# Mutating a helical minibinder against a bacterial GNAT acetyltransferase

The starting design was an 85-residue minibinder that laid its second and third helices against a mostly helical patch of a bacterial GNAT family N-acetyltransferase.

Target sequence: MHTDPAIAIHLDDAQQVAEATDLIARFGEDAPVEAAIRAGRMRDIGNVVHFCRWRQTGRLVALLVADTAVGTVH

Starting binder: SERERELLAQMRALIEELKRLRREHPRNPAETIAAIDEAEMLVAMAKTEEAQEIAVKEIQNALAYVKAVLAKKEREEAASGGGAN

Backbone model:
């Protein structure tokens, strides 16, 4: 498992960071899957605003999880 | 409105950039295809100016993410190929 240093995500507000951190605390390495599920729910009901937020949150979660995993391998 | 036209034009320009990346990176198309599909969905679904502004930002973030993923895969392919001898 190598670092994903090329992943660049633009952070828009502290609330997205807090939501990503909360998902990681609650779901661990399953946090990216949970974000994808929540985004899918918003898509299904047509809530574009929250779909976009969960997609952005999921990318931030993926970055944070990948960075943490690289730091602990070996 | 004029703002709405600008936002729709921005979204379409970003989708064209994603399509260019898909053509330029045929070995690793999956993330780019997913980003295009979602971006086209957003163009169809975003009915208010607020939703369109959020959609533009989402597609910008998706484009940046796709570029990062593609750059990483190219580095991994180059490193792997460089050790083949």
């Amino acid at each position: 498992m190598h670092t994903d240093p090329a992943i660049a995500i633009h952070l828009d507000d502290a609330q997205q960071v807090a939501e990503a951190t909360d998902l990681i605390a609650r779901f661990g390495e399953d946090a990216p899957v949970e974000a994808a599920i929540r985004a899918g729910r918003m898509r299904d009901i047509g809530n574009v605003v929250h779909f976009c937020r969960w997609r952005q949150t999921g990318r931030l979660v993926a970055l944070l999880v990948a960075d943490t995993a690289v730091g602990t391998v070996h | 409105s004029e703002r709405e036209r600008e936002l729709l034009a921005q979204m379409r320009a970003l989708i064209e950039e994603l399509k260019r990346l898909r053509r330029e990176h045929p070995r690793n198309p999956a993330e780019t295809i997913a980003a295009i599909d979602e971006a086209e969905m957003l163009v169809a679904m975003a009915k208010t100016e607020e939703a369109q502004e959020i959609a533009v930002k989402e597609i910008q973030n998706a484009l940046a993410y796709v570029k990062a993923v593609l750059a990483k895969k190219e580095r991994e392919e180059a490193a792997s190929g460089g050790g083949a001898n």

On binder helix 2, Glu38 formed a salt bridge with target Arg55 and joined Met41 and Leu42 around target Phe51, while Met45 covered target Gly46 and Val48. On helix 3, Ile54 met target Val49 and Cys52, and Glu58 and Tyr65 both reached target Arg59. Binder Lys57 paired with target Asp12, and binder Ala68 rested on target Ile7.

All structures and outcomes here were computed predictions about the interface, with nothing measured. Each round was compared with the parent sequence, meaning the best design up to that point.

## Round 1: Ala46→Ile and Tyr65→Val

Ala46→Ile and Tyr65→Val were tried together, and predicted binding dropped. Binder Ala46, in a loop, had grazed target Val48, while Tyr65 had leaned on target Arg59. The variant could not be placed reliably. Valine may have been too short to replace the ring, but either mutation could have been responsible, and neither was kept.

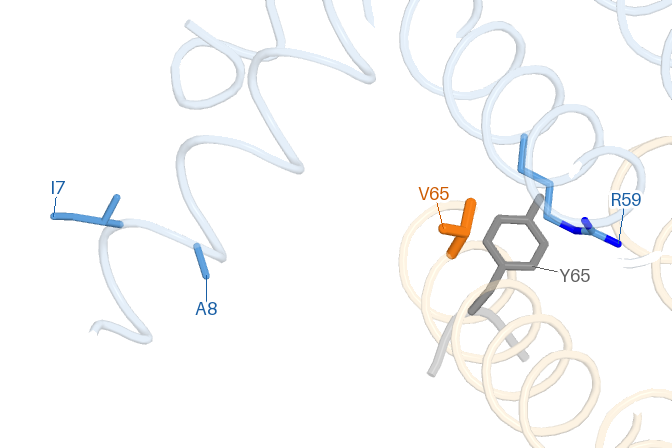
Tyr65→Val near target Ile7, Ala8 and Arg59, with the old side chain gray, the new one orange and target residues blue. Each close-up shows one of several predicted models, with close polar atoms joined by dashes; the text follows the consensus of the predictions, so the two can differ.

## Round 2: Met45→Phe and Ala71→Arg

With Met45→Phe and Ala71→Arg, affinity was expected to stay about level. Methionine had covered target Gly46 and Val48, whereas phenylalanine only brushed Val48. Position 71, on helix 3, had no lasting target contact in either form. The contacts did not explain why the lighter touch was tolerated, and the parent sequence stayed unchanged.

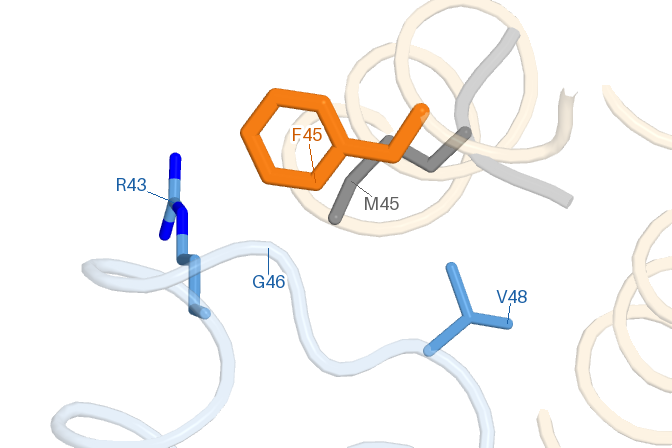
Met45→Phe beside target Arg43, Gly46 and Val48.

## Round 3: Glu38→Tyr

Glu38→Tyr was likely a setback. Glutamate had lain against target Phe51 and paired with Arg55, and the tyrosine variant had no dependable modelled position. Removing a negative charge from beside an arginine was the probable cost, and Glu38 stayed.

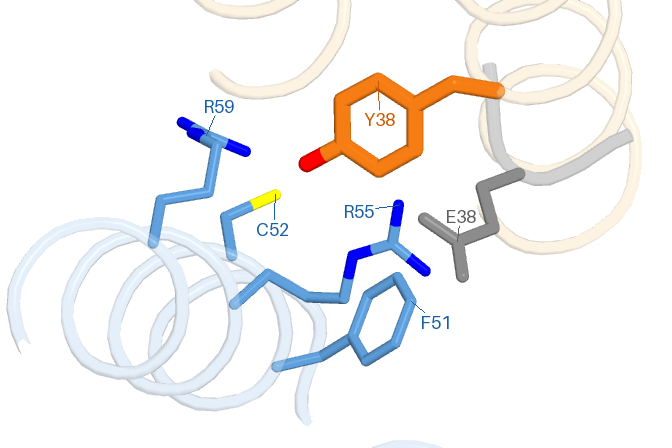
Glu38→Tyr among target Phe51, Cys52, Arg55 and Arg59.

## Round 4: Met41→Glu

Met41→Glu was tried, and modelled binding rose. Methionine had touched target Arg43 and Phe51, while glutamate kept only Arg43, whose positive charge plausibly suited an acidic neighbor. Elsewhere, binder Asn61 gained a hydrogen bond to target Arg59, and Met45 eased off target Gly46. This variant became the parent sequence.

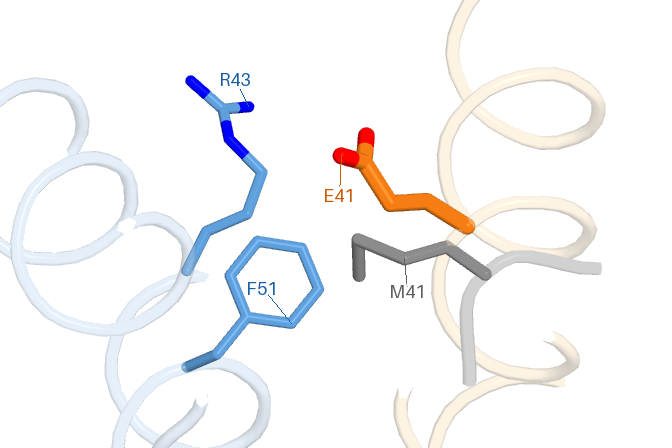
Met41→Glu next to target Arg43 and Phe51.

## Round 5: Tyr65→Phe

With Tyr65→Phe, affinity was predicted to decrease. Both rings sat against target Arg59 and Leu63, so the contacts offered no clear explanation. The only chemical difference was the hydroxyl, which may have suited the polar surroundings of the arginine. Tyrosine was retained.

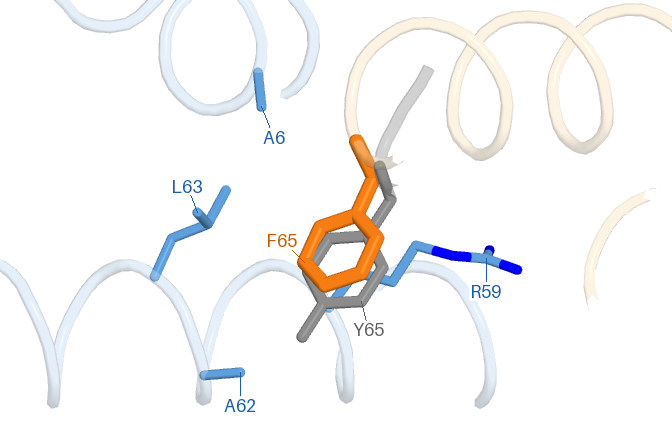
Tyr65→Phe with target Ala6, Arg59, Ala62 and Leu63.

## Round 6: Tyr65→Gln

Tyr65→Gln was likely a major setback. Tyrosine had offered a broad face to target Arg59 and Leu63, and with glutamine no trustworthy complex emerged. A flexible polar side chain apparently could not stand in for the ring, and the mutation was dropped.

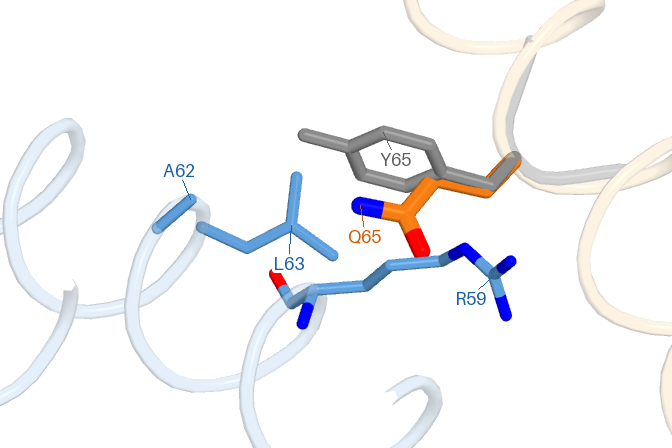
Tyr65→Gln laid onto the earlier design's pose, near target Arg59, Ala62 and Leu63.

## Round 7: Glu41→Arg and Glu76→Ile

This round tried Glu41→Arg with Glu76→Ile, and computed binding fell. Where glutamate had met target Arg43, arginine brought a like charge close. Binder Glu58 gained contact with target Arg55, but polar links from binder Glu38 and Asn61 to target Arg59, and from Glu58 to target Gln56, disappeared. Position 76 on helix 3 never steadily engaged the target, making repulsion at 41 the likelier cause, though it was not isolated. Neither mutation was kept.

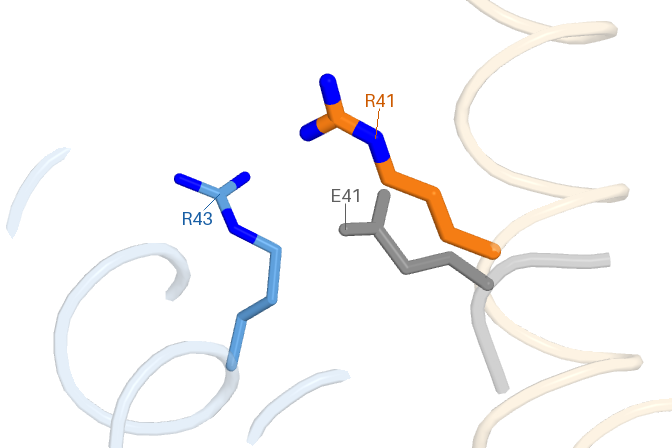
Glu41→Arg beside target Arg43.

## Round 8: Lys72→Ser

After Lys72→Ser, affinity was expected to decline. The helix 3 lysine had just reached target Ala66, and the shorter serine held no contact. Binder Asn61 also lost its contact with target Gln56 and its hydrogen bond to Arg59, so the cost may have been indirect. Lys72 remained.

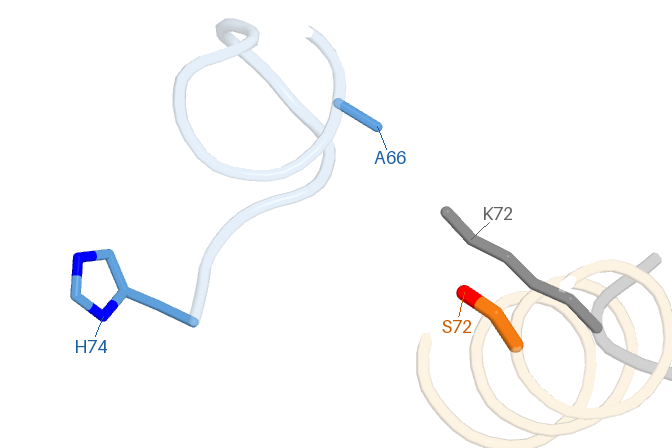
Lys72→Ser near target Ala66 and His74.

## Round 9: Ala51→Asp and Ile54→Val

Ala51→Asp with Ile54→Val was likely an improvement. On helix 3, aspartate made fuller contact with target Val48 than alanine had, and valine preserved isoleucine's contacts with target Val49 and Cys52. The pair may have fitted this surface more snugly, and aspartate often suits the start of a helix, but neither mutation was tested alone. Both entered the parent sequence.

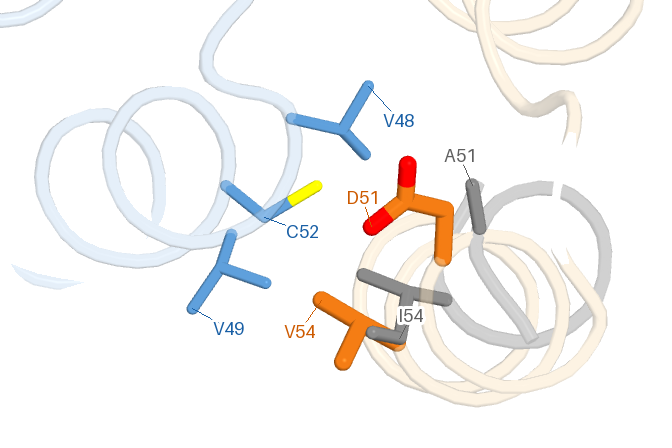
Ile54→Val and Ala51→Asp facing target Val48, Val49 and Cys52.

## Round 10: Glu58→Gly

Glu58→Gly was tried, and predicted binding strengthened. Glutamate had touched target Cys52, hydrogen-bonded to Gln56 and formed a salt bridge with Arg59, whereas glycine only skimmed Cys52 and Arg59. However, binder Glu38 gained contact with target Phe51, as did Val54 with target Val48. Removing the side chain perhaps let the helices settle better, outweighing the lost polar bonds. Gly58 was carried forward.

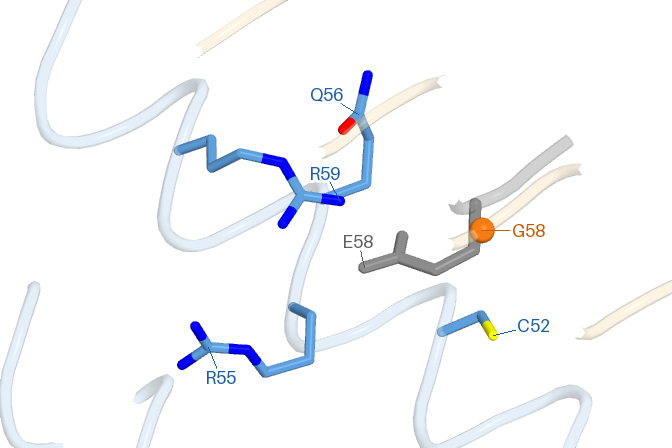
Glu58→Gly opposite target Cys52, Arg55, Gln56 and Arg59.

## Round 11: Leu42→Met and Met45→Gly

With Leu42→Met and Met45→Gly, affinity was predicted to fall sharply. In the parent sequence, Met45 spanned target Arg43, Gly46, Val48 and Phe51, but glycine scarcely reached Val48 and Val49. Position 42 kept target Cys52 and lost Phe51.

The binder shifted, taking Glu38 from target Phe51 and Arg55 toward Cys52 and pulling Glu41 off target Arg43. A new backbone hydrogen bond between Gly58 and target Gln56 apparently could not make up for the lost hydrophobic cover. The pair was discarded.

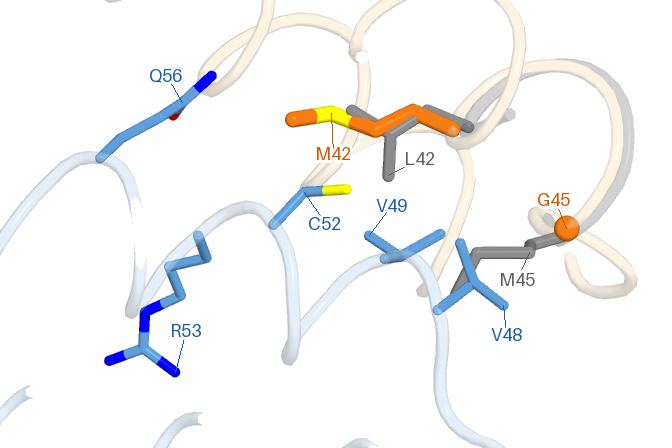
Met45→Gly and Leu42→Met near target Val48, Val49, Cys52, Arg53 and Gln56, with the old binder laid onto the new pose.

## Round 12: Ala55→Tyr

Ala55→Tyr was likely a large step backward. The helix 3 alanine had lightly touched target Val48, and the variant could not be positioned with confidence. There was probably no room for a ring, since light contact need not mean free space. Alanine stayed.

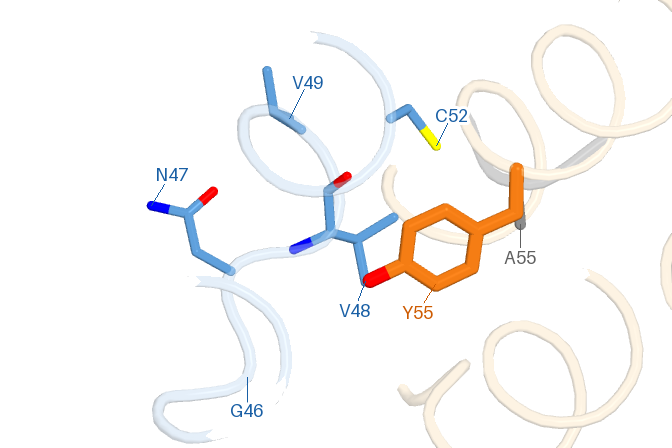
Ala55→Tyr laid onto the earlier design's pose, by target Gly46, Asn47, Val48, Val49 and Cys52.

## Round 13: Tyr65→Leu

Tyr65→Leu was tried, and binding weakened in the model. Leucine kept target Arg59 but traded Leu63 for Ile9. Binder Ala34 gained a backbone hydrogen bond to target Arg55, Glu41 reached target Phe51, and Lys72 paired with target Asp67. These gains seemingly did not offset losing the ring against Leu63, and tyrosine was kept.

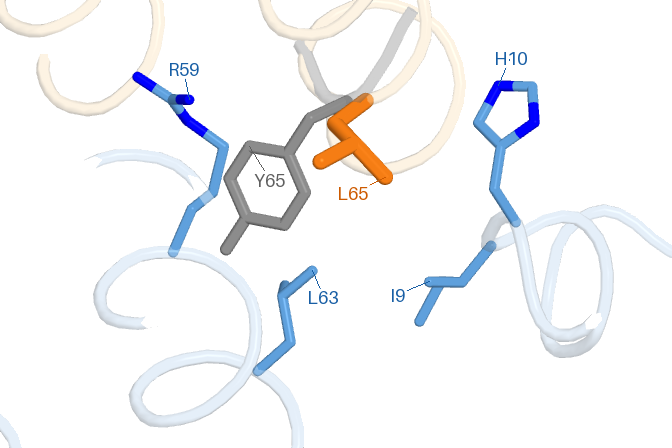
Tyr65→Leu near target Ile9, His10, Arg59 and Leu63, with the old binder laid onto the new pose.

## Round 14: Leu42→Gln and Met45→Val

Given Leu42→Gln and Met45→Val, affinity was expected to drop steeply. Glutamine retained target Cys52 but lost Phe51, and valine met target Val48 and Val49 without methionine's reach to Arg43, Gly46 and Phe51. The binder adopted a different pose. As in round 11, uncovering Phe51 was a plausible cause, though the two mutations could not be separated. Both were dropped.

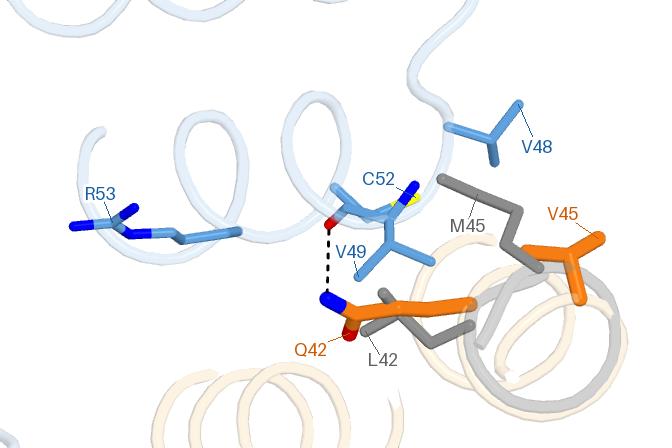
Met45→Val and Leu42→Gln near target Val48, Val49, Cys52 and Arg53, with the old binder laid onto the new pose.

## Round 15: Glu38→Trp

Glu38→Trp was likely a severe setback. Glutamate had formed salt bridges with target Arg55 and Arg59. Tryptophan lay against target Phe51, Cys52 and Arg55 but could form no such bridges, and binder Glu41 lost target Arg43. As with tyrosine, aromatic bulk seemed a poor exchange for charge, and Glu38 remained.

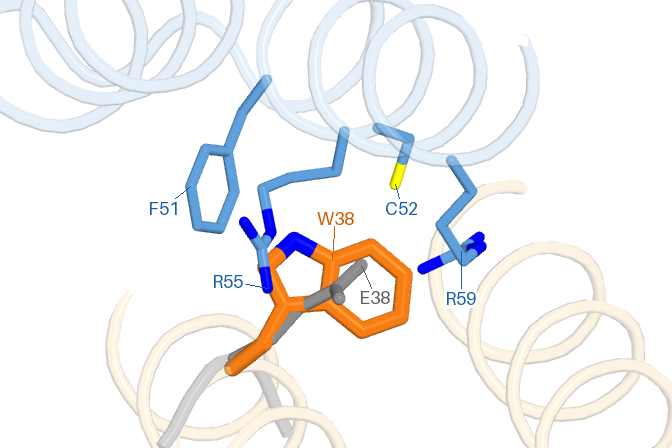
Glu38→Trp among target Phe51, Cys52, Arg55 and Arg59.

## Round 16: Ala62→Gly

Ala62→Gly was tried, and computed binding declined. Both residues made only glancing contact with target Arg59, leaving the result unexplained by contacts. Another glycine one turn from Gly58 may have made helix 3 less stable. The parent sequence kept alanine.

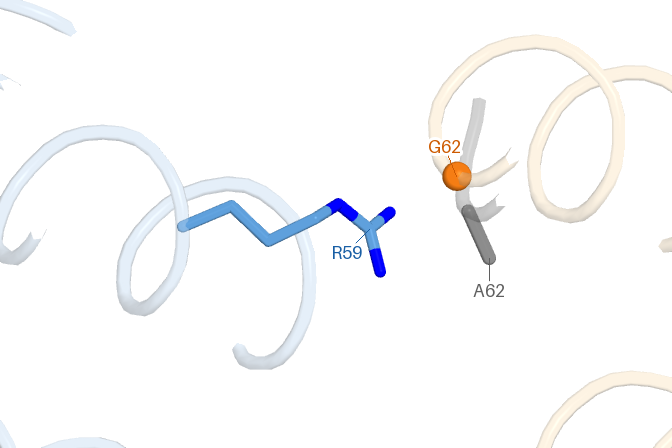
Ala62→Gly beside target Arg59.

## Round 17: Glu38→Arg and Asp51→Ser

With Glu38→Arg and Asp51→Ser, predicted affinity fell a long way. Glu38 had paired with target Arg55 and Arg59, and Asp51 had rested on target Val48, but the variant found no reliable placement. Charge reversal at 38 was a natural suspect given rounds 3 and 15, although serine may have contributed. Neither was retained.

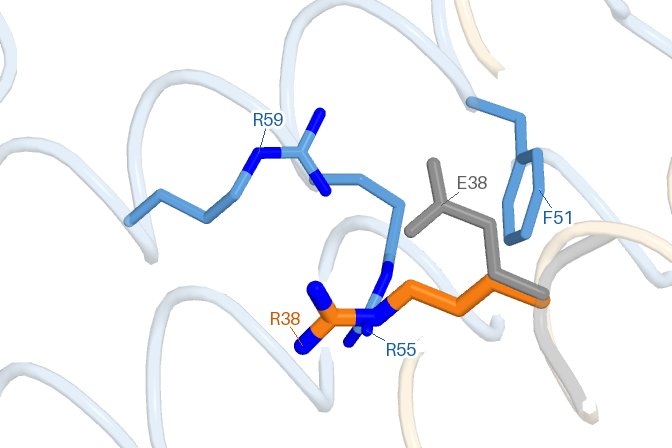
Glu38→Arg laid onto the earlier design's pose, near target Phe51, Arg55 and Arg59.

## Round 18: Lys72→Tyr

Lys72→Tyr was likely a wash. Tyrosine leaned on target Pro5, replacing lysine's faint contact with Ala66. Binder Ala34 gained a backbone hydrogen bond to target Arg55, and Glu41 reached target Phe51. The added contacts brought no clear predicted benefit, so the parent sequence stood.

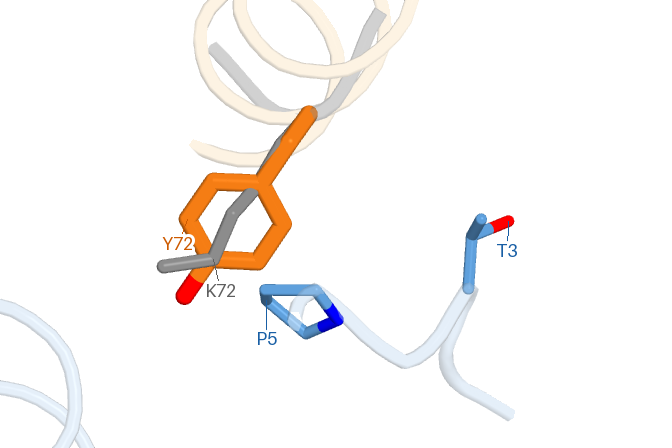
Lys72→Tyr near target Thr3 and Pro5, with the old binder laid onto the new pose.

## The resulting design

The best design was the round 10 variant, carrying Met41→Glu, Ala51→Asp, Ile54→Val and Glu58→Gly. It was predicted to bind far better than the start, with a confidently modelled interface.

Final binder: SERERELLAQMRALIEELKRLRREHPRNPAETIAAIDEAEELVAMAKTEEDQEVAVKGIQNALAYVKAVLAKKEREEAASGGGAN

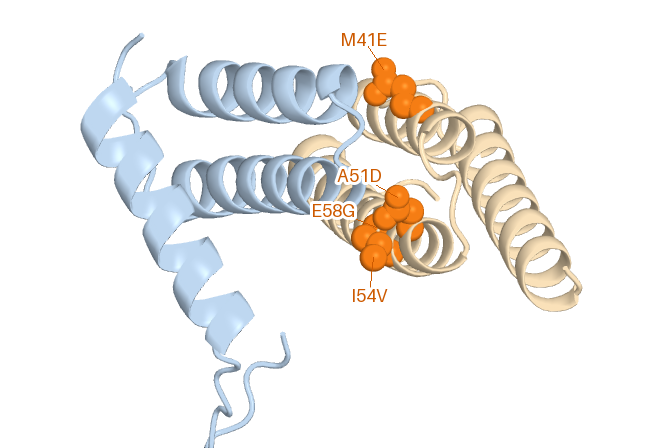
The whole final complex, with the target pale blue, the binder pale orange and side chains that differ from the start as orange spheres.

## What this target wants from a binder

The predictions favored acidic side chains on helix 2 facing the target's arginines. In the final design, Glu38 formed salt bridges with target Arg55 and Arg59, and Glu41 with target Arg43. Variants with aromatics at 38, or arginine at either position, fared worse.

They also favored substantial hydrophobic side chains at binder positions 42 and 45, where leucine and methionine together covered target Val48, Phe51 and Cys52. Phenylalanine at 45 appeared tolerable, but shrinking that residue while altering Leu42 was very costly.

On helix 3, the preferred arrangement put Asp51 and Val54 around target Val48, Asn61 against target Gln56, and Tyr65 across target Arg59 and Leu63, where tyrosine beat every replacement tried. Position 72 accepted lysine or tyrosine better than serine. The predictions favored keeping the middle of this helix small, with alanine at 55 and 62 and glycine at 58, even at the price of a salt bridge, while avoiding a bulky ring at 55 or another glycine at 62.